Client: This site on the LytTr DNA-binding domain-containing protein from Bacillaceae mixes greasy side chains, charged groups and the edge of a strand. How does a minibinder satisfy them together?

The target sequence: MPVPYEEVMFLEAHNRKTWVQSERGTGTHKFTLSEVEFHLPEEMFLRCHRSYIINVNYIVEIQPDSHSTFLLVMKDGTKIPVSQTYASQFRRILSF

The starting binder: SEEERQARKLERLLARRIAEAAGVSVEVVERAMRRGISAAEVLRRLRRRGYVLSGVRLNRRRSGNGRTPSLRIRRRSEAAAAQ

Predicted starting complex, target first:
């Protein structure tokens, strides 16, 4: 049974595999992260790093990590980095 | 560009979560953010109007010299499913 998208917290490219972290546990996907991104619902998923796609519904906190980057804290406590390529989007949204 | 597309996507998704937490129209929040009003500014304006934003919060500081706040967001369905 495939895991429903609603239960996927994030995907990670690691060790030449695409890992799927969900409420049901850890799985793998046959496609690369870039390929999987094409199939994911755009209203749920966001690429924040070349190695991560996150489900925005599972973000519980957005923390500044350094002067110009951020960490996304997921429901399971995992902290996912936002790379410099994507940091400006988060900065605009959180700017003060 | 891809960067711009991702930025608009993030803004839309975050606007929806803010609106749900505040009990206001998603369209109102989306319009504000499309105009470049930051999430922090939207939240500040809603608090001034008396909205209770228990599902979305800016934590101004625990970071010592870090002046940039963190944004805490409660997932809407998690409160019901956390049994």
């Amino acid at each position: 049974m495939p895991v429903p998208y609603e239960e996927v917290m994030f995907l990670e490219a690691h060790n030449r595999k695409t890992w799927v972290q969900s409420e049901r546990g850890t799985g793998t996907h046959k496609f690369t992260l870039s390929e999987v991104e094409f199939h994911l619902p755009e209203e749920m998923f966001l690429r924040c790093h070349r190695s991560y796609i996150i489900n925005v519904n599972y973000i519980v906190e957005i923390q500044p990590d350094s002067h110009s980057t951020f960490l996304l804290v997921m429901k399971d406590g995992t902290k996912i980095p936002v790379s410099q390529t994507y940091a400006s989007q988060f900065r605009r949204i959180l700017s003060f | 560009s891809e960067e711009e597309r991702q930025a608009r996507k993030l803004e839309r998704l975050l606007a929806r979560r803010i609106a749900e937490a505040a009990g206001v129209s998603v369209e109102v929040v989306e319009r504000a953010m499309r105009r470049g009003i930051s999430a922090a500014e939207v939240l500040r304006r809603l608090r001034r109007r008396g909205y209770v934003l228990s599902g979305v919060r800016l934590n101004r500081r625990r970071s010592g010299n870090g002046r940039t706040p963190s944004l805490r967001i409660r997932r809407r369905s998690e409160a019901a499913a956390a049994q």

Consultant: Initially, the binder's first helix lies across target Leu46, Phe90 and Ile93. Its second strand forms backbone hydrogen bonds with target Val60 and Ile62, while its third helix meets the target's C-terminal end. All structures and outcomes here are computed, with no experiment behind them. Each round makes replacements in the parent sequence, the best binder so far, and is compared with it.

Client: How do p.Ile73Asn and p.Glu78Thr fare together?

Consultant: They are predicted to be severely damaging. Binder Ile73 pairs through its backbone with target Val60, and binder Glu78 forms a salt bridge with target Lys75. The variant has no reliable placement. Making the strand more polar or removing the charge could be responsible.

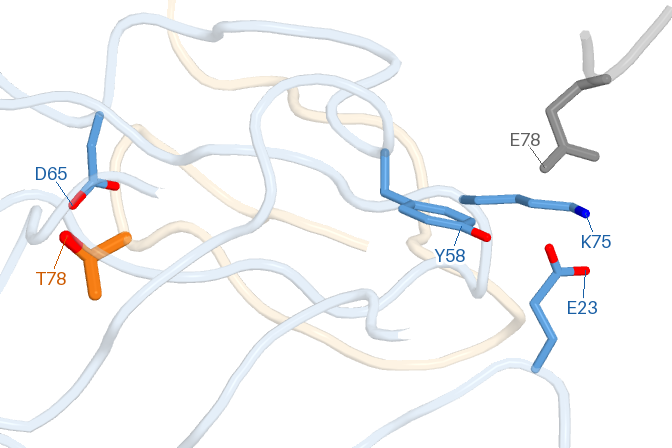
The p.Glu78Thr variant overlaid on the earlier pose near target Glu23, Tyr58, Asp65 and Lys75, with the old side chain gray, the new one orange and target residues blue. Only one of the repeated predictions is pictured each time, with dashes for its possible hydrogen bonds; the description keeps to bonds found in a majority of the models.

Client: What about p.Leu71Phe?

Consultant: Predicted affinity falls sharply. Leu71, in the binder's second strand, bonds to the backbone of target Ile62 and nestles against Ile62 and Leu94. No convincing complex emerges with phenylalanine, suggesting that a rigid ring fits poorly there.

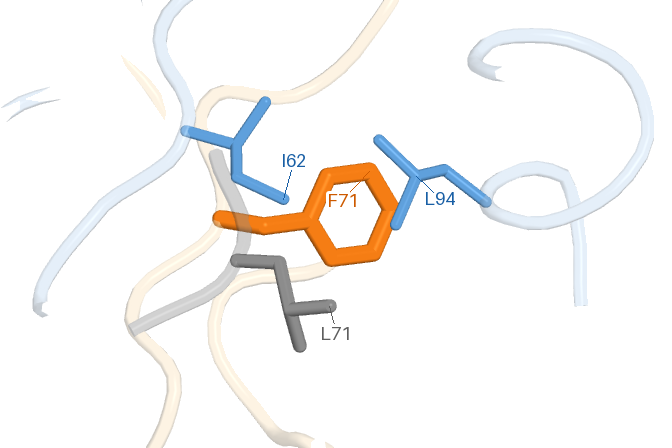
The p.Leu71Phe replacement with target Ile62 and Leu94.

Client: And p.Leu14Trp, in the first helix?

Consultant: The calculation strongly disfavors it. Binder Leu14 rests against target Ile93, whereas the tryptophan variant cannot be placed with confidence. The much larger side chain may crowd the helix off this surface.

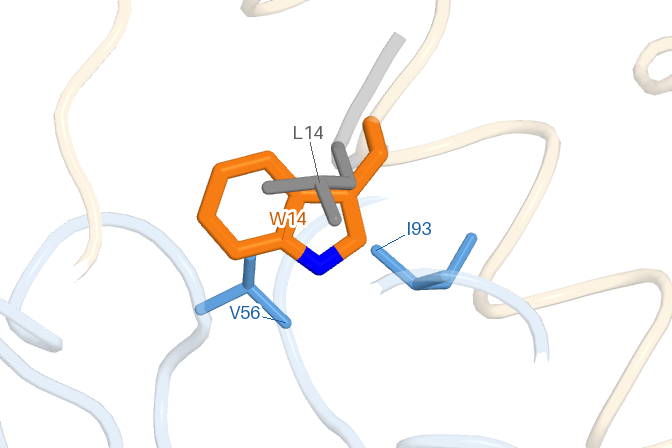
The p.Leu14Trp replacement with target Val56 and Ile93.

Client: What happens with p.Glu11Arg and p.Ser25Asp?

Consultant: The pair is predicted to be advantageous and enters the parent sequence. Binder position 11 gives up its salt bridge with target Arg92 but still touches Ile93. Loop position 25 makes no lasting target contact in either form. Elsewhere, binder Glu3 settles against target Thr85 and Tyr86, and binder Gln6 bonds to the backbone of target Arg47, though other contacts disappear. The helix may sit better overall, but neither replacement can take the credit alone.

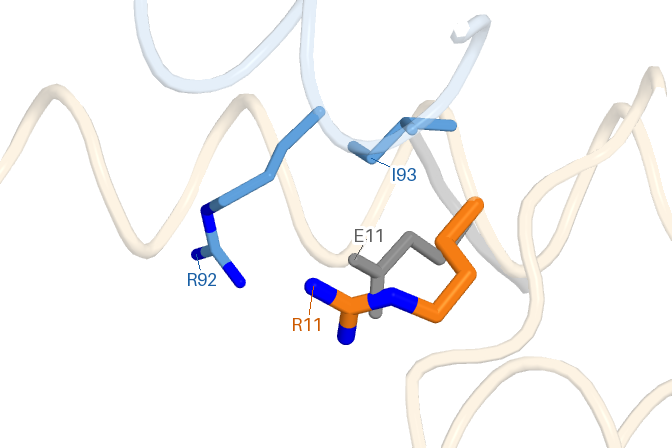
The p.Glu11Arg replacement with target Arg92 and Ile93.

Client: What does p.Ala40Val do?

Consultant: It is predicted to boost binding and is carried forward. In the updated parent sequence, Ala40 of the third helix forms a backbone hydrogen bond with target Leu94. Valine preserves that and adds contact with target Ser95 and Phe96. Its small nonpolar branch plausibly fills space that alanine leaves open.

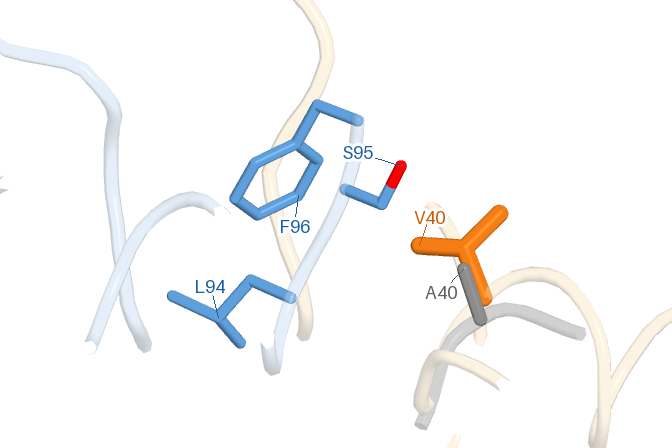
The p.Ala40Val replacement with target Leu94, Ser95 and Phe96.

Client: How about p.Arg72His, in the second strand?

Consultant: It ranks far lower. Both side chains lie against target Glu61, but histidine is shorter and mostly neutral, so it may complement that acid less well. Farther away, binder Glu3 leaves target Thr85 and Tyr86, and binder Gln6 loses its hydrogen bond to target Glu37.

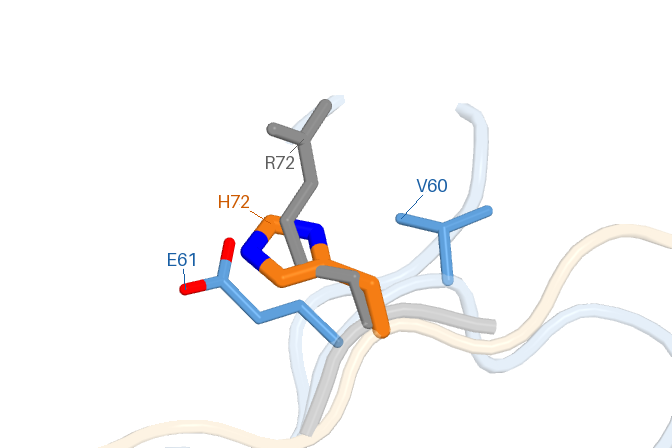
The p.Arg72His replacement with target Val60 and Glu61.

Client: And p.Arg11Lys with p.Arg61Leu?

Consultant: Predicted affinity falls. Binder Lys11 keeps the contact with target Ile93 and no longer sits close to the like-charged Arg92. In a binder loop, Leu61 loses the contact arginine makes with target Gln63. That loss may matter, but the two effects cannot be separated.

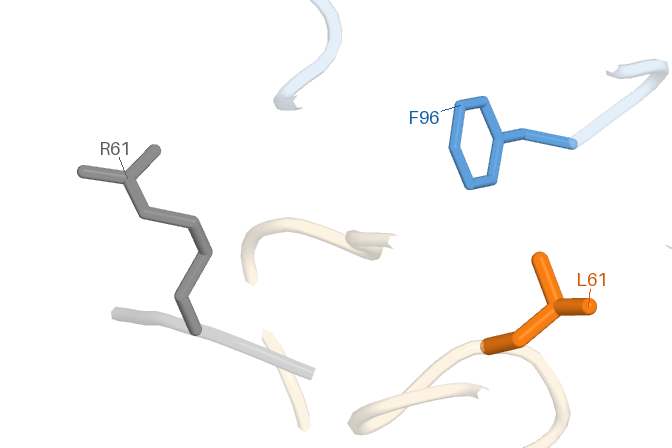
The p.Arg61Leu replacement near target Phe96, with the old binder overlaid on the new pose.

Client: What about p.Arg61Gln with p.Ile73Ala?

Consultant: This combination is predicted to be very damaging. In the parent sequence, binder Arg61 touches target Gln63, and the side chain of binder Ile73 covers target Val60 and Ile62. The variant finds no dependable pose. Alanine would remove much of that nonpolar cover, a possible cause, although position 73 never changes alone.

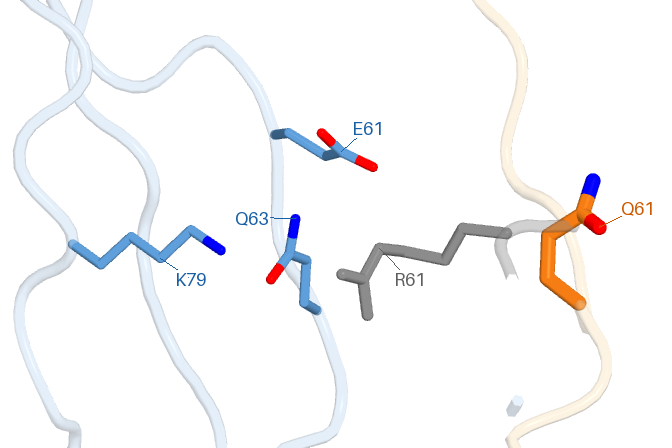
The p.Arg61Gln variant overlaid on the earlier pose near target Glu61, Gln63 and Lys79.

Client: How does p.Ala7His compare?

Consultant: The calculation disfavors it. Binder Ala7 touches target Gln89, and histidine extends to Arg92 and Ile93 as well. However, binder Glu3 leaves target Thr85 and Tyr86, and the bond from binder Gln6 to target Glu37 disappears. Extra bulk seems to displace the start of the helix, so touching more residues locally need not help.

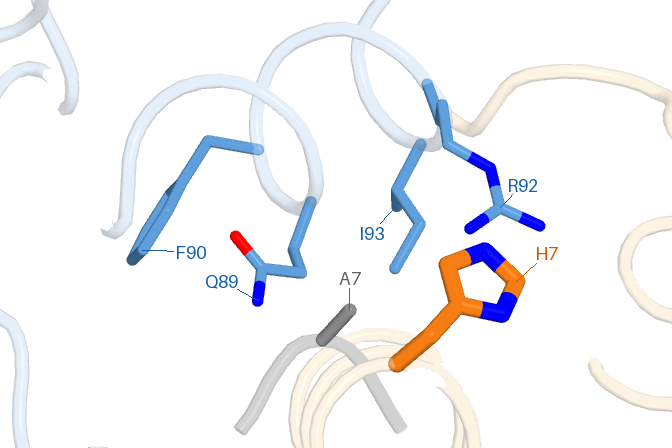
The p.Ala7His replacement with target Gln89, Phe90, Arg92 and Ile93.

Client: And p.Val40Phe?

Consultant: It is predicted to diminish binding greatly. The ring still meets target Phe96, but valine's contact with Ser95 and its backbone bond to Leu94 are gone. Taken with alanine, this suggests room for a modest branch, with anything as large as phenylalanine prying the backbones apart.

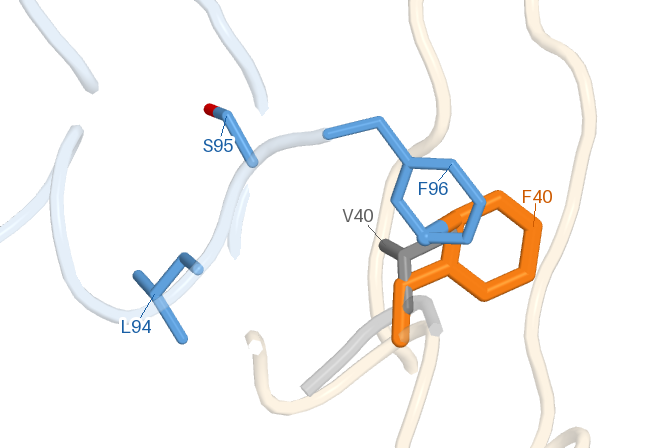
The p.Val40Phe replacement with target Leu94, Ser95 and Phe96.

Client: What comes of p.Arg61Ile?

Consultant: It is predicted to be tolerated, ranking about level, and the parent sequence stays unchanged. Isoleucine touches target Gln63 as arginine does, and binder Asn59 gains a hydrogen bond to target Glu61. Positive charge therefore seems dispensable here, though this does not settle what leucine or glutamine contributes in the paired replacements.

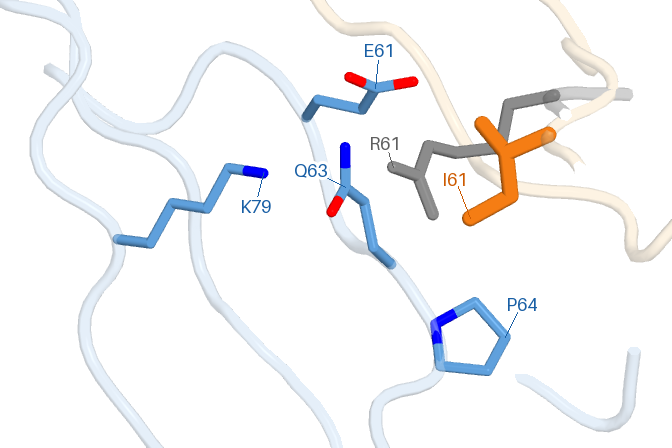
The p.Arg61Ile replacement with target Glu61, Gln63, Pro64 and Lys79.

Client: What about the charge reversals p.Glu4Lys and p.Arg5Glu?

Consultant: Together they rank lower. Binder Glu4 only grazes target Gln89, and lysine holds no contact. Binder Arg5 forms a salt bridge with target Glu42, which glutamate cannot do. Losing that attraction is a plausible cost, but position 4 may contribute too.

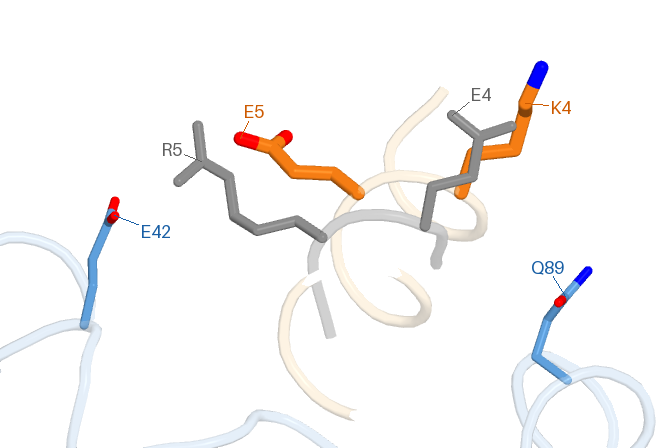
The p.Arg5Glu and p.Glu4Lys replacements with target Glu42 and Gln89.

Client: How is p.Leu13Glu judged?

Consultant: Predicted affinity falls steeply. Leu13, on the binder's first helix, leans on target Val56, and the glutamate variant yields no trustworthy arrangement. A carboxylate pressed against a nonpolar surface would probably shed water without finding a compensating partner.

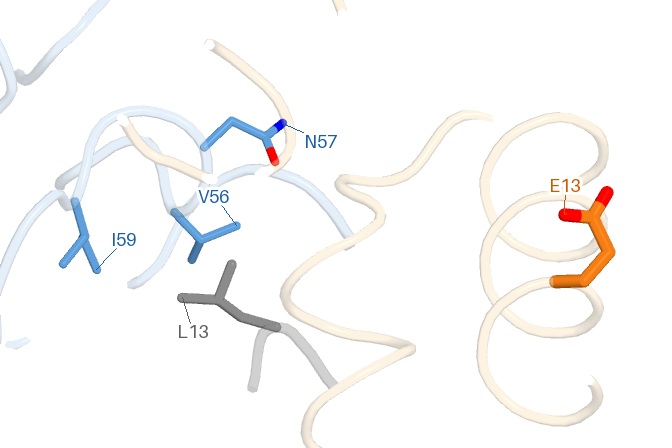
The p.Leu13Glu variant overlaid on the earlier pose near target Val56, Asn57 and Ile59.

Client: And p.Leu71Arg?

Consultant: It is heavily disfavored by the calculation. Binder Leu71 now touches target Phe96 while keeping its backbone bond to Ile62. With arginine, the binder's placement is uncertain. Considering phenylalanine too, this spot appears to need both leucine's nonpolar character and its compact shape.

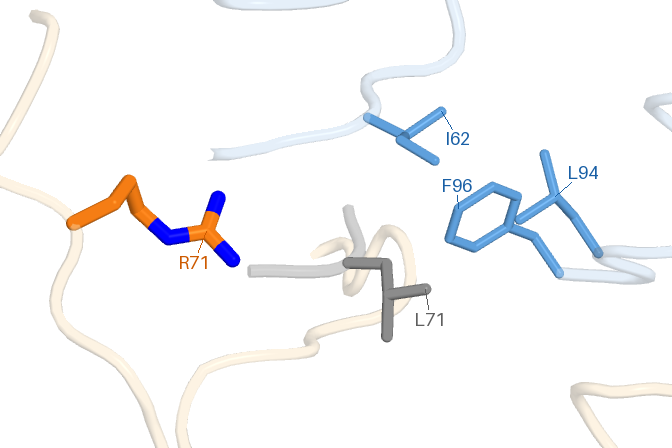
The p.Leu71Arg variant overlaid on the earlier pose near target Ile62, Leu94 and Phe96.

Client: What is the effect of p.Leu10Ala?

Consultant: It is predicted to diminish binding. Binder Leu10 reaches target Phe90, whereas alanine meets Leu46 and Gln89 instead. Binder Leu14 takes up contact with target Phe90 and Ile93, but binder Ala7 loses target Gln89. The helix seems to shift around the vacated space without fully making up for it.

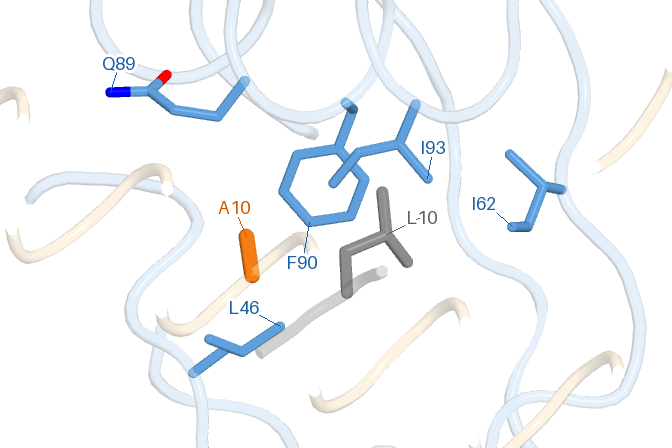
The p.Leu10Ala replacement with target Leu46, Ile62, Gln89, Phe90 and Ile93.

Client: What about p.Glu4Gln?

Consultant: It ranks lower. Only a glancing contact with target Gln89 disappears, which hardly explains the result. Both glutamine and lysine remove a negative charge near the helix's N-terminus, where it can stabilize a helix, but that explanation is conjecture.

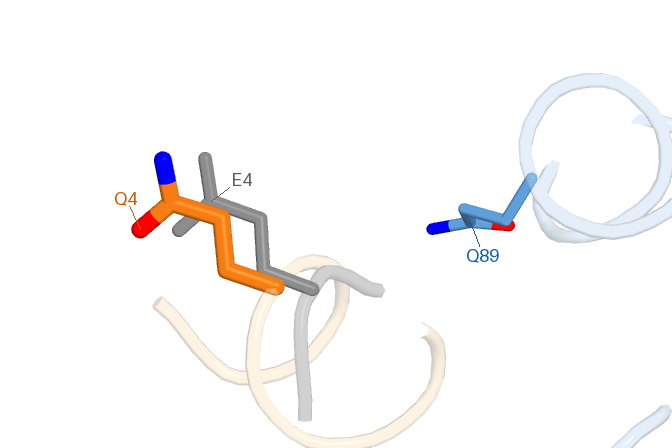
The p.Glu4Gln replacement with target Gln89.

Client: How does p.Leu13Phe fare?

Consultant: Predicted affinity rises, and phenylalanine joins the parent sequence. The ring keeps leucine's contact with target Val56 and also reaches Ile59, although binder Arg17 loses its bond to the backbone of target Asn57. This patch appears to reward broader nonpolar cover, consistent with its poor response to glutamate.

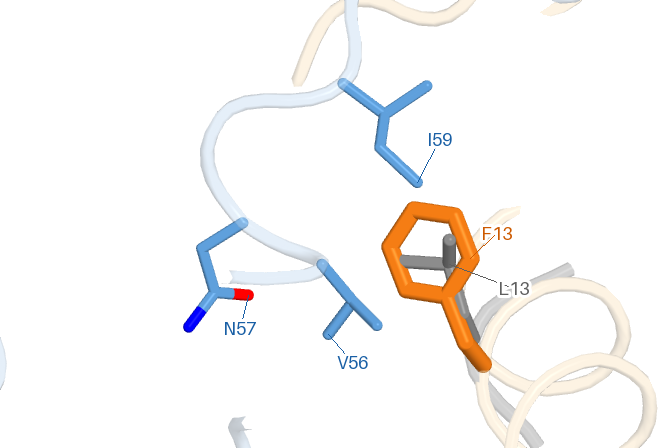
The p.Leu13Phe replacement with target Val56, Asn57 and Ile59.

Client: And p.Ala39Val with p.Arg74Tyr?

Consultant: The pair is predicted to be tolerated, with no clear change, and is not retained. Binder Val39 keeps alanine's backbone bond to target Ile93 and adds contact with Ile93 and Leu94. Binder position 74 stays off the target either way. Meanwhile, binder Val40 and Leu58 lose target Phe96, so gains and losses may cancel.

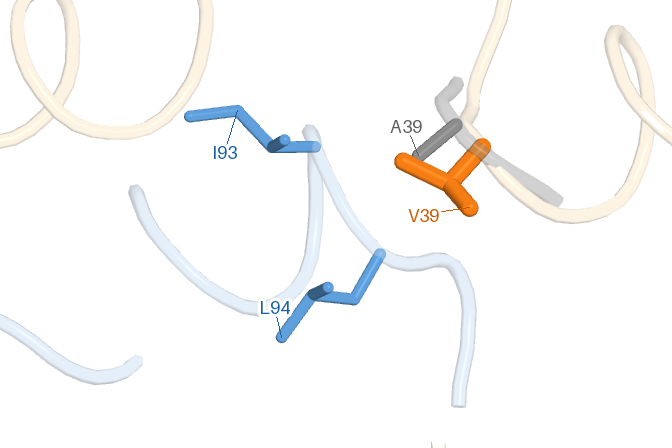
The p.Ala39Val replacement with target Ile93 and Leu94.

Client: Which design comes out best overall?

Consultant: The one carrying p.Glu11Arg, p.Ser25Asp, p.Ala40Val and p.Leu13Phe. It ranks far higher than the start, and its interface is predicted with confidence.

Its sequence: SEEERQARKLRRFLARRIAEAAGVDVEVVERAMRRGISAVEVLRRLRRRGYVLSGVRLNRRRSGNGRTPSLRIRRRSEAAAAQ

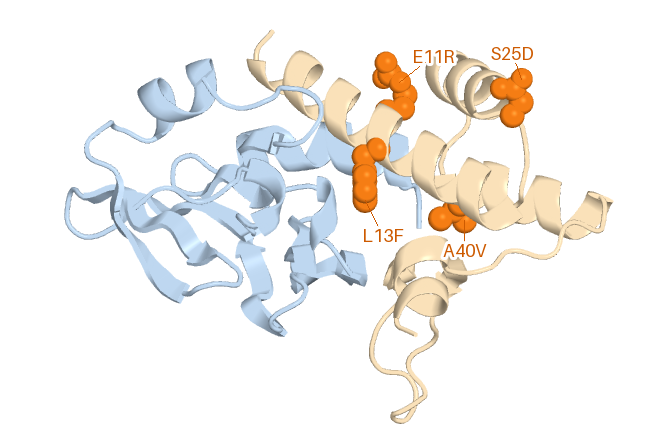
The whole final complex, with the target pale blue, the binder pale orange and side chains differing from the start shown as orange spheres.

Client: So what does this target want from a binder?

Consultant: The predictions favor nonpolar side chains sized to each spot. On the binder's first helix, that means leucine at 10 against target Leu46, Phe90 and Ile93, phenylalanine at 13 over target Val56 and Ile59, a small residue at 7, and leucine over tryptophan at 14. In the third helix, binder Ala39 bonds to the backbone of target Ile93, and valine at 40 suits target Ser95 and Phe96.

They also favor preserving the strand pairing of binder Leu71 and Ile73 with target Ile62 and Val60, with binder Arg72 beside target Glu61. Around this core, binder Gln6 bonds to target Glu37 and Arg47, and binder Glu78 pairs with target Lys75. Binder Glu4 is preferred for unclear reasons, while support for binder Arg11 and Asp25 applies to them as a pair.

The changes to avoid, by these predictions, are charge at binder positions 13 or 71, large rings at 14, 40 or 71, histidine at 7 or 72, and shrinking the side chain at 10 or, less certainly, 73.